# Mutating a minibinder against an archaeal DUF302 protein

The target is a DUF302 domain-containing protein from Archaea.

Target sequence: MAKLYKTTTQKTPDEFIGDFKQNAKSQGFIVRKVFNMMEEFKSHGVEVDEKCEFHSIMVCNPQKAYKSIRENPIRGAILLPPKQVVVYKDDEGKTNIAYLALGTRIVSELLPEDKKFQKGLPESCEKIIKLIDGVK

Starting binder: VNFKSYNDPDKAPEIPEKVGGRDVEIQFYYDPDDGQYTVAIFYLDIEEYEFFFSSSYDEAYDYLDNLLQ

This is the structural model for those sequences.
Amino acid sequence: MAKLYKTTTQKTPDEFIGDFKQNAKSQGFIVRKVFNMMEEFKSHGVEVDEKCEFHSIMVCNPQKAYKSIRENPIRGAILLPPKQVVVYKDDEGKTNIAYLALGTRIVSELLPEDKKFQKGLPESCEKIIKLIDGVK
Amino acid sequence: VNFKSYNDPDKAPEIPEKVGGRDVEIQFYYDPDDGQYTVAIFYLDIEEYEFFFSSSYDEAYDYLDNLLQ
């Protein structure tokens, strides 16, 4: 199944992101990029509410990602979307974190002959959830 | 980290065939890419995994042992 993992933190978005980067690095993951989406929207001419905060974190384990792509390159079409962790403020000013995790059943529908990936992607997704939980 | 009990076949943990009354297949292994011991529980009825990760062999071993109740 697909799971939209959702949680909150008392940290500010910037504090959470900084702690997440450090925790990820300690466990073989890297934060490839953090998009400040309000700045991205403004850079394309969108008028935004200056109080709005929304960040998108791109995270991966580069050793695992490389091995996974070498084993079956089509996995790359799936690997990239699930590695986005979003961090935003809600209407009450509380920091929220959300992450879409893919389960074995979804991967088996997309790549039915790739049994190794049917385990490996859910495993990687759960590690990202643990990274979030370790710092929230 | 103490590997003696895991690497000794007479002291390896028992692998349960059921967790909470549900049929499972369990793997216990070390993942060198993130330095974590893993207990992977595959629930046969829903065909989904549950994972436990720890950098401590003893903690992962204890987790697996506690699944036996």

All structures and binding effects here are model predictions, and experiments might show something different.

## Step 1: F51Y and F53R

Problem: How does the starting binder fare with tyrosine and arginine replacing two strand 4 phenylalanines?

Solution: It scores far below the start, with no reliable docking. Binder Phe51 packs against target Lys119, Pro122, Glu123 and Glu126, and Phe53 against target Glu123, Glu126 and Lys127. Though charged, this helical surface may favor nonpolar rings lying along its side-chain carbons.

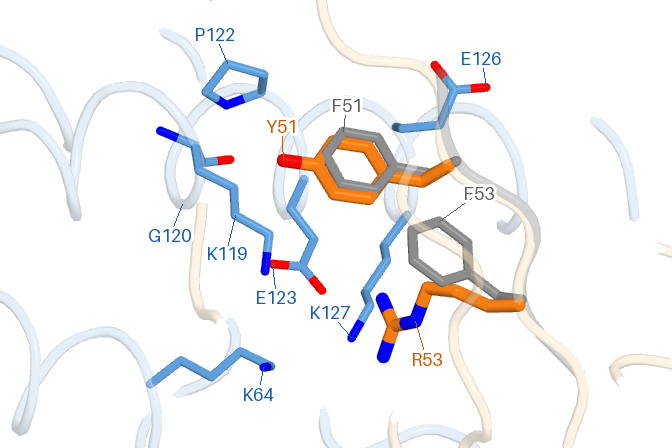
F51Y and F53R, overlaid on the earlier pose near target Pro122, Glu123 and Lys127, with old side chains gray, new ones orange and target residues blue. Throughout, dashed lines are the polar contacts of just the one model drawn; only those that persist from model to model count as bonds in the text.

## Step 2: E17G and Q36D

Problem: What happens when binder strand 1 loses an acid and strand 3 gains one?

Solution: Predicted affinity rises, and both mutations enter the running best. Binder Gln36 only grazes target Gln27, whereas Asp36 forms a salt bridge with target Lys127, replacing one from binder Asp31. Binder Asp10 also gains a bridge to target Lys116. Position 17 has no lasting contact, so Asp36 is the likelier contributor, though it is not tested alone.

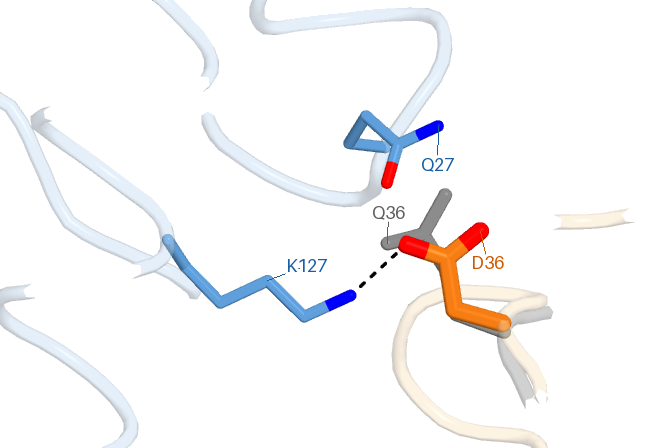
Q36D beside target Gln27 and Lys127.

## Step 3: D34E and E47R

Problem: What comes of lengthening a binder loop acid and reversing a strand 4 charge?

Solution: The rank is essentially unchanged, so neither mutation is kept. Binder Glu34 preserves the aspartate's salt bridges to target Lys64 and Lys127 and adds packing on target Phe29. Binder Arg47 rests against target Arg105, which the glutamate only brushes. Either acid appears to suit position 34.

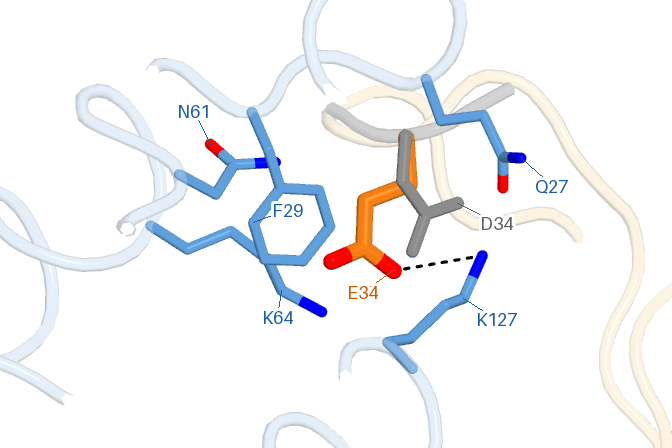
D34E among target Phe29, Lys64 and Lys127.

## Step 4: E47Y and F53Y

Problem: How do two new tyrosines on binder strand 4 compare with the running best?

Solution: The variant ranks much lower. Binder Tyr47 goes well beyond the glutamate's slight contact, packing on target Thr104, Arg105 and Ser108 and hydrogen-bonding to Lys115 and Gln118. Binder Tyr53 bonds to the backbone of target Glu123 but loses the phenylalanine's packing on Glu126 and Lys130. That loss may outweigh the gains.

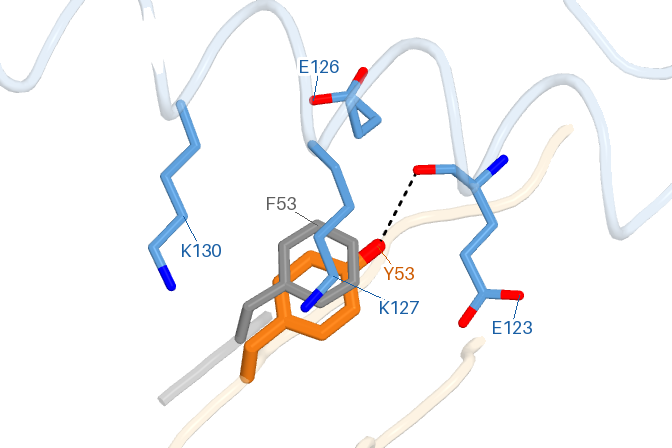
F53Y near target Glu123, Glu126, Lys127 and Lys130.

## Step 5: I46L and Y49M

Problem: What follows from leucine in a binder loop and methionine on strand 4?

Solution: The modelled interaction gets weaker. Binder Leu46 lacks the isoleucine's backbone hydrogen bond to target Arg105, though neighboring Glu47 gains one. Binder Met49 packs on target Lys119 as the tyrosine does, but binder Phe51 loses that lysine, suggesting a less snug fit along the strand.

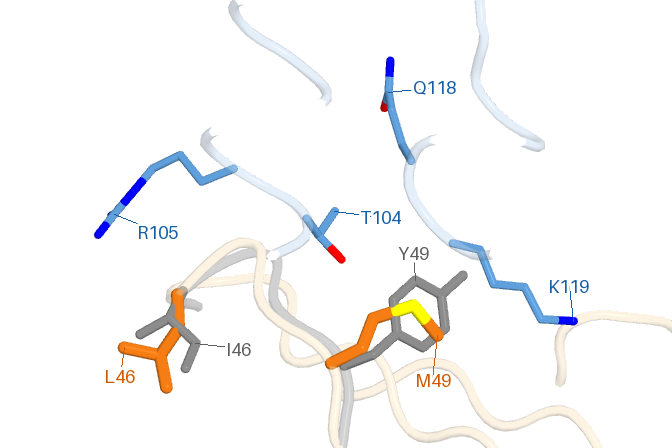
I46L and Y49M near target Arg105 and Lys119.

## Step 6: Y29F and E47A

Problem: Does it matter if binder strand 2 loses a hydroxyl and strand 4 a carboxylate?

Solution: Together they are expected to reduce affinity. Binder Phe29 still packs on target Lys119 but cannot make the tyrosine's hydrogen bonds to Lys119 and Glu123. Position 47 remains peripheral, so the missing hydroxyl is the more plausible cause.

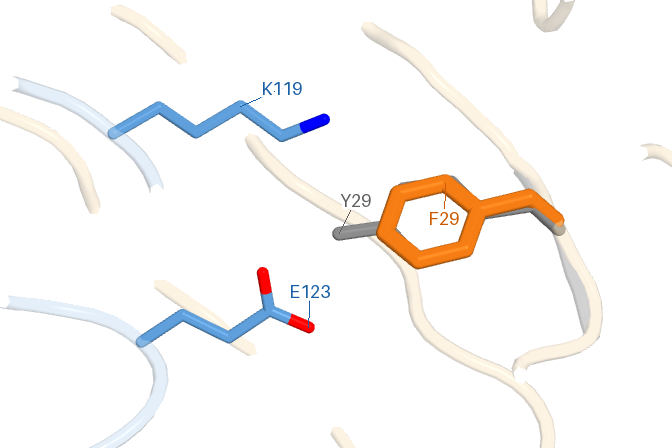
Y29F beside target Lys119 and Glu123.

## Step 7: Y49F and F51I

Problem: How does binder strand 4 respond when one ring loses its hydroxyl and another becomes isoleucine?

Solution: Predicted affinity falls sharply, and no dependable pose emerges. Both original binder rings lie against target Lys119, with Phe51 also covering Pro122, Glu123 and Glu126. A smaller, branched isoleucine may be unable to span that patch, although either mutation could be responsible.

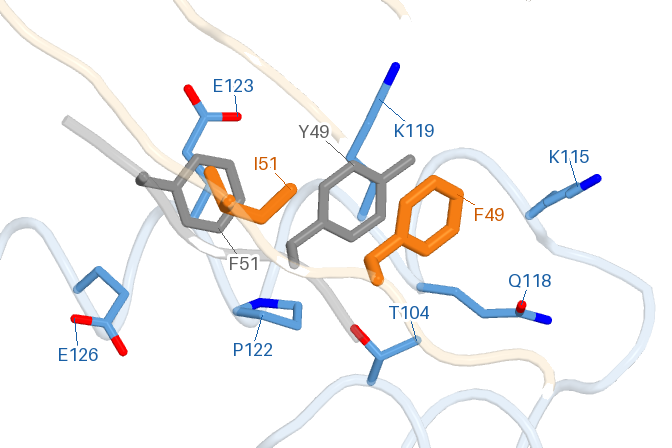
Y49F and F51I near target Lys119, Pro122, Glu123 and Glu126.

## Step 8: D33A, E48Q and F53W

Problem: What results from neutralizing two binder acids and enlarging a strand 4 ring?

Solution: This variant scores far below the running best. Binder Ala33 gives up the salt bridge to target Lys67 and packing on Gln63. Binder Gln48 loses the glutamate's hydrogen bonds to the backbone of target Met1, Thr104 and Arg105, while Trp53 loses packing on target Glu123. The three losses cannot be weighed separately.

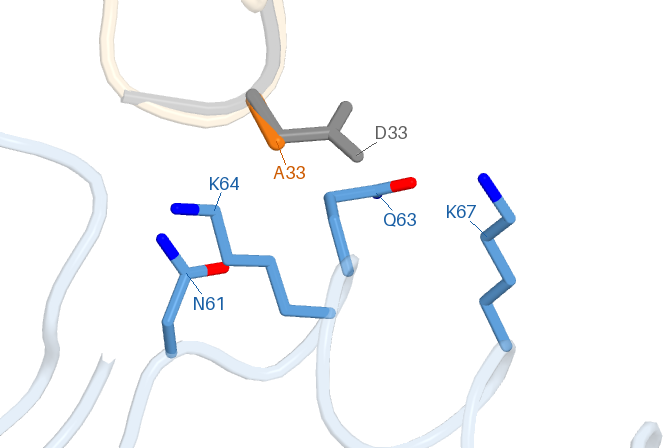
D33A near target Asn61, Gln63, Lys64 and Lys67.

## Step 9: E47K and Y49M

Problem: What if methionine at binder position 49 is paired with lysine at 47?

Solution: The design ranks lower. Binder Lys47 gains a backbone hydrogen bond to target Arg105, and Met49 keeps the packing on target Lys119. However, binder Glu48 loses its bond to Arg105 and Phe51 again leaves Lys119. The resemblance to step 5 suggests that methionine unsettles its neighbors.

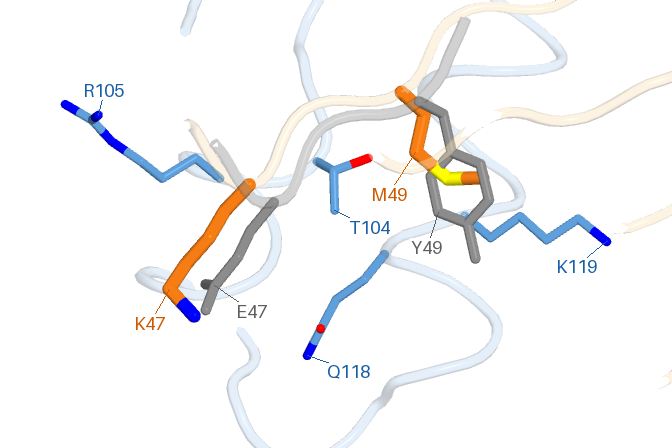
E47K and Y49M near target Thr104, Arg105 and Lys119.

## Step 10: Y29F and D31A

Problem: What is the effect of removing two polar groups from binder strand 2?

Solution: Predicted affinity falls. Binder Phe29 again lacks the hydrogen bonds to target Lys119 and Glu123. Binder Ala31 escapes the aspartate's unfavorable closeness to target Glu123 but sacrifices its salt bridge with Lys64. Any relief from repulsion seems too small to compensate.

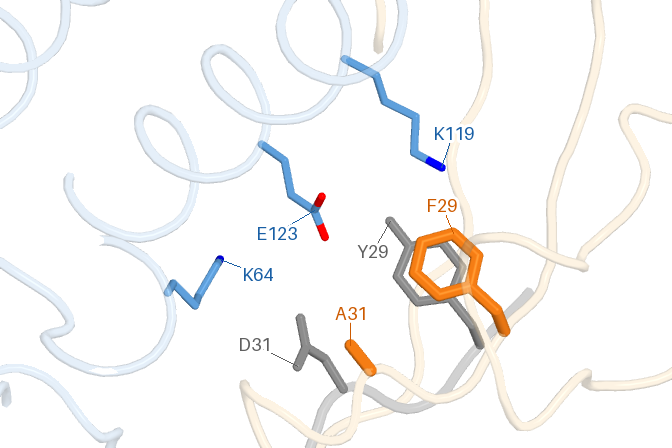
Y29F and D31A near target Lys64, Lys119 and Glu123.

## Step 11: D10E, A40L and I46V

Problem: How does the binder fare with a longer loop acid, a bulkier strand 3 residue and a smaller loop hydrophobe?

Solution: It ranks far lower and cannot be placed with confidence. In the running best, binder Asp10 pairs with target Lys116, Ala40 skims target Lys119, and the Ile46 backbone bonds to target Arg105. Leucine might crowd Lys119, but the contacts do not identify a cause.

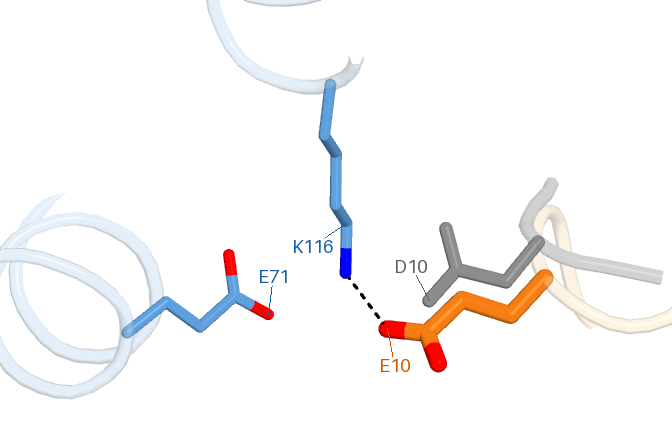
D10E near target Glu71 and Lys116.

## Step 12: K18R, D36S and I46T

Problem: What do arginine on binder strand 1, serine on strand 3 and threonine in a loop bring?

Solution: They weaken the modelled interaction. Binder Ser36 offers target Lys127 a hydrogen bond in place of a salt bridge, although binder Asp31 regains its bridge there. Binder Thr46 loses the backbone bond to target Arg105, and position 18 stays out of contact. The changes at 36 and 46 could both contribute.

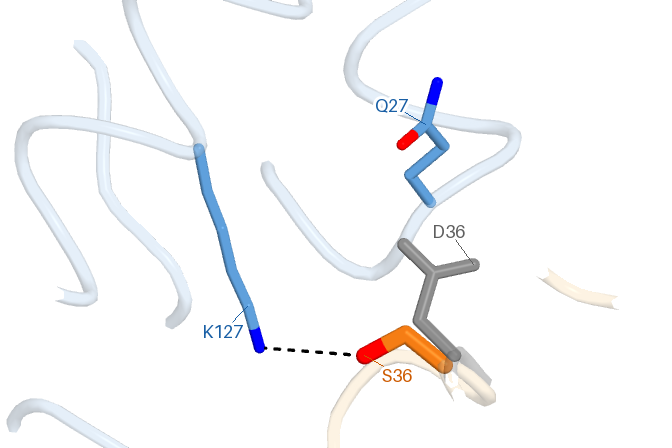
D36S beside target Gln27 and Lys127.

## Step 13: D33V and F53R

Problem: What happens with valine in the binder's loop at 33 and arginine on strand 4?

Solution: The variant scores far below the running best, with no trustworthy pose. Valine cannot reproduce binder Asp33's salt bridge to target Lys67. Binder Arg53, shared with step 1, could in principle pair with target Glu123 or Glu126, but it removes a packing ring and may repel Lys127 and Lys130.

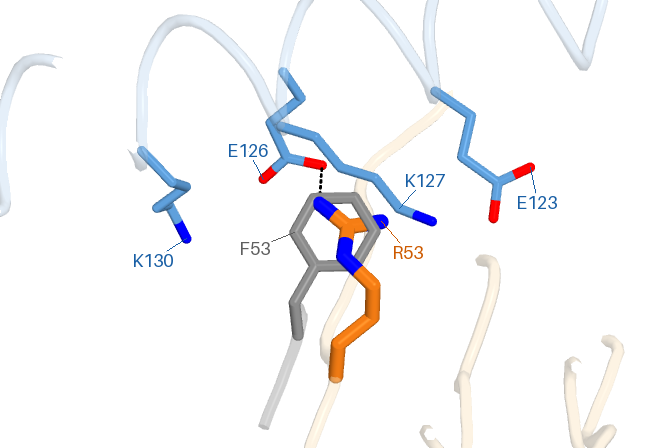
F53R near target Glu123, Glu126, Lys127 and Lys130.

## Step 14: D33M and Y49H

Problem: How do methionine in that binder loop and histidine on strand 4 compare with the running best?

Solution: The pair is expected to enhance affinity and is carried forward. Binder Met33 keeps the backbone bond to target Asn61 and packs along Gln63, Lys64 and Lys67, while binder Asp10 takes over the Lys67 salt bridge. Binder His49 retains packing on target Lys119 and adds hydrogen bonds to Thr104. Methionine's reach and histidine's polar ring may both help.

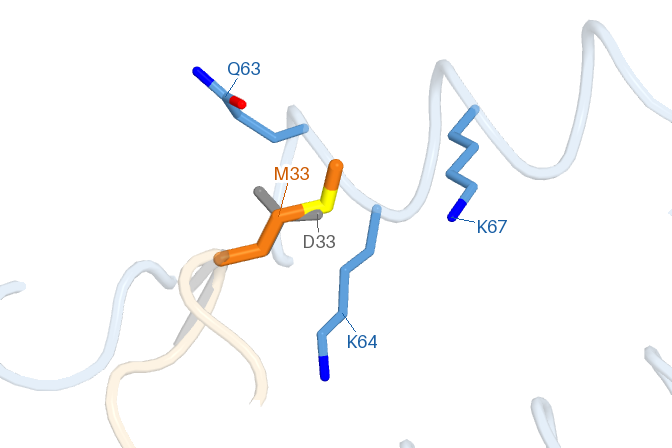
D33M beside target Gln63, Lys64 and Lys67.

## Step 15: P9E, D31H and E48L

Problem: What follows when a binder loop gains an acid while strands 2 and 4 each lose one?

Solution: The modelled interaction gets much weaker. Unlike the proline, binder Glu9 pairs with target Lys119, but it also approaches negative Glu123. Binder His31 merely packs on target Lys64, losing the salt bridge. Binder Leu48 forfeits the hydrogen bonds to the backbone of target Met1, Thr104 and Arg105, which, alongside step 8, suggests that this site needs a carboxylate.

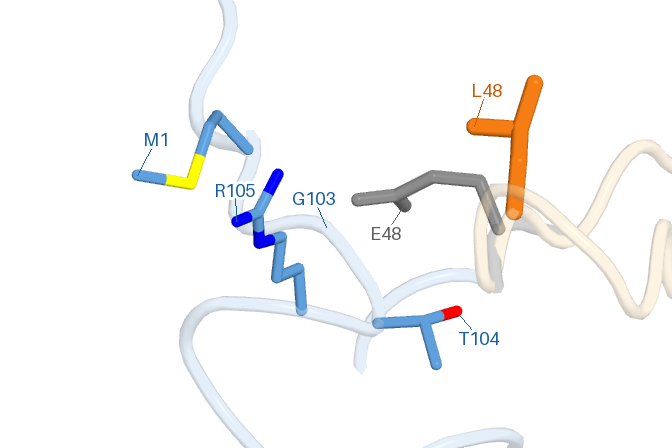
E48L near target Met1, Thr104 and Arg105.

## Step 16: S5L, I15V and E25L

Problem: What is the effect of two leucines and a valine in a binder loop and strands 1 and 2?

Solution: The variant scores above the running best and replaces it. None of these positions touches the target consistently, before or after, so the contacts leave the gain unexplained. An effect on the binder's own fold is possible.

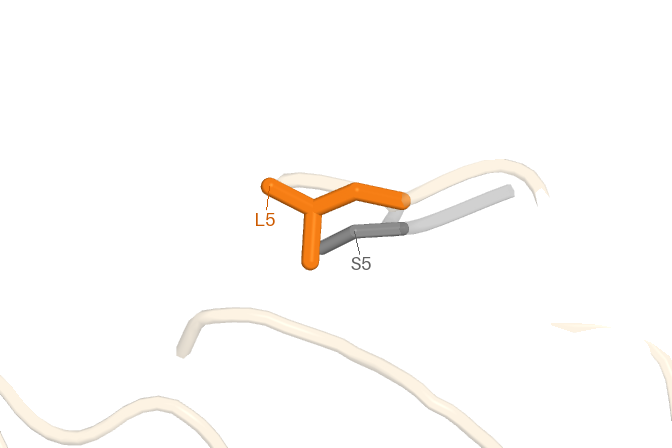
S5L, with no target residue close enough to draw.

## Step 17: Y29E and E47G

Problem: How does the binder respond to glutamate on strand 2 and glycine on strand 4?

Solution: Predicted affinity drops. Binder Glu29 forms a salt bridge with target Lys119 but loses the tyrosine's packing and puts negative charge beside Glu123. Binder Gly47 gives up packing on target Arg105. A neutral hydroxyl, able to donate and accept hydrogen bonds, probably suits the oppositely charged pair better.

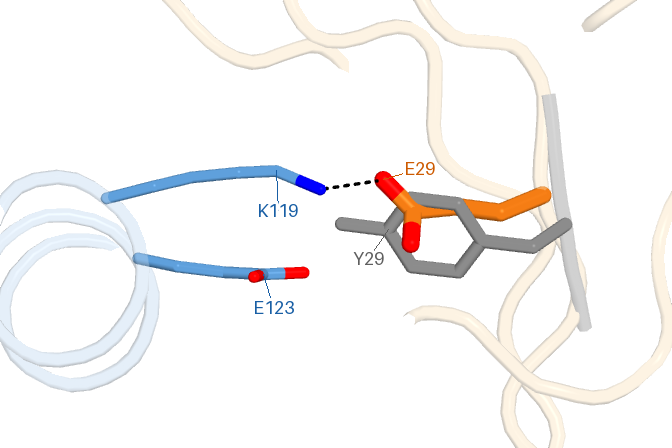
Y29E beside target Lys119 and Glu123.

## Step 18: D34K and F53E

Problem: What comes of reversing a binder loop charge and replacing a strand 4 ring with an acid?

Solution: The design ranks far lower, and its docking is uncertain. Binder Lys34 would face target Lys64 and Lys127, the aspartate's salt-bridge partners. Binder Glu53 would put an acid near target Glu123 and Glu126, where the phenylalanine packs. Repulsion is plausible at both sites.

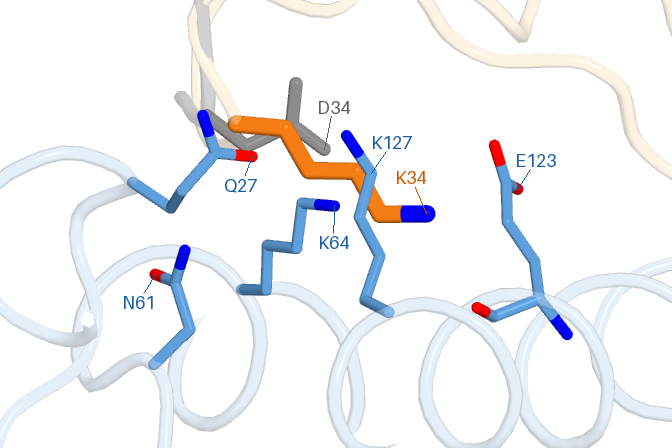
D34K, overlaid on the earlier pose near target Lys64 and Lys127.

## The final design

The best design comes from step 16 and ranks far above the start, with a confidently predicted interface. It carries S5L, I15V, E17G, E25L, D33M, Q36D and Y49H.

Final binder: VNFKLYNDPDKAPEVPGKVGGRDVLIQFYYDPMDGDYTVAIFYLDIEEHEFFFSSSYDEAYDYLDNLLQ

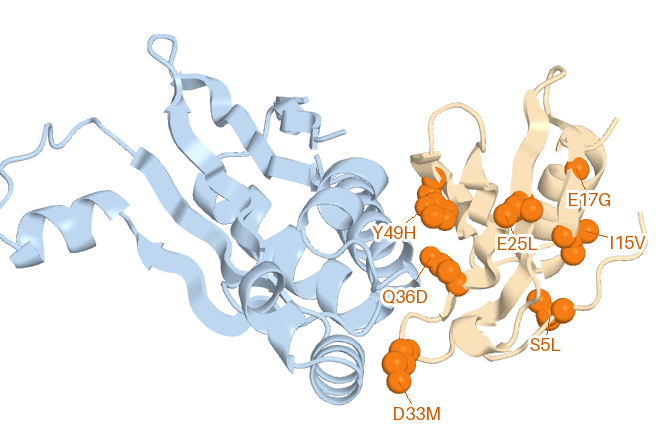
The final complex, with the target pale blue, the binder pale orange and side chains that differ from the start as orange spheres.

## What this target wants

The predictions favor binder Phe51 and Phe53 against the target's helical surface from Lys119 to Lys130. They also favor Glu48 bonding to the backbone of target Met1, Thr104 and Arg105, and Tyr29 bridging target Lys119 and Glu123. Every variant replacing one of these four ranks lower, though always with other mutations present.

Around that core, the favored binder places acids at 10, 31, 34 and 36 to meet target lysines, a long nonpolar side chain at 33 along target Gln63 and Lys64, and a polar ring at 49 within reach of target Thr104.

The predictions argue against charged residues or even other aromatics at binder position 53, neutral residues at 48, methionine at 49, a positive charge at 34, and trading Tyr29's hydroxyl for a charge beside target Glu123.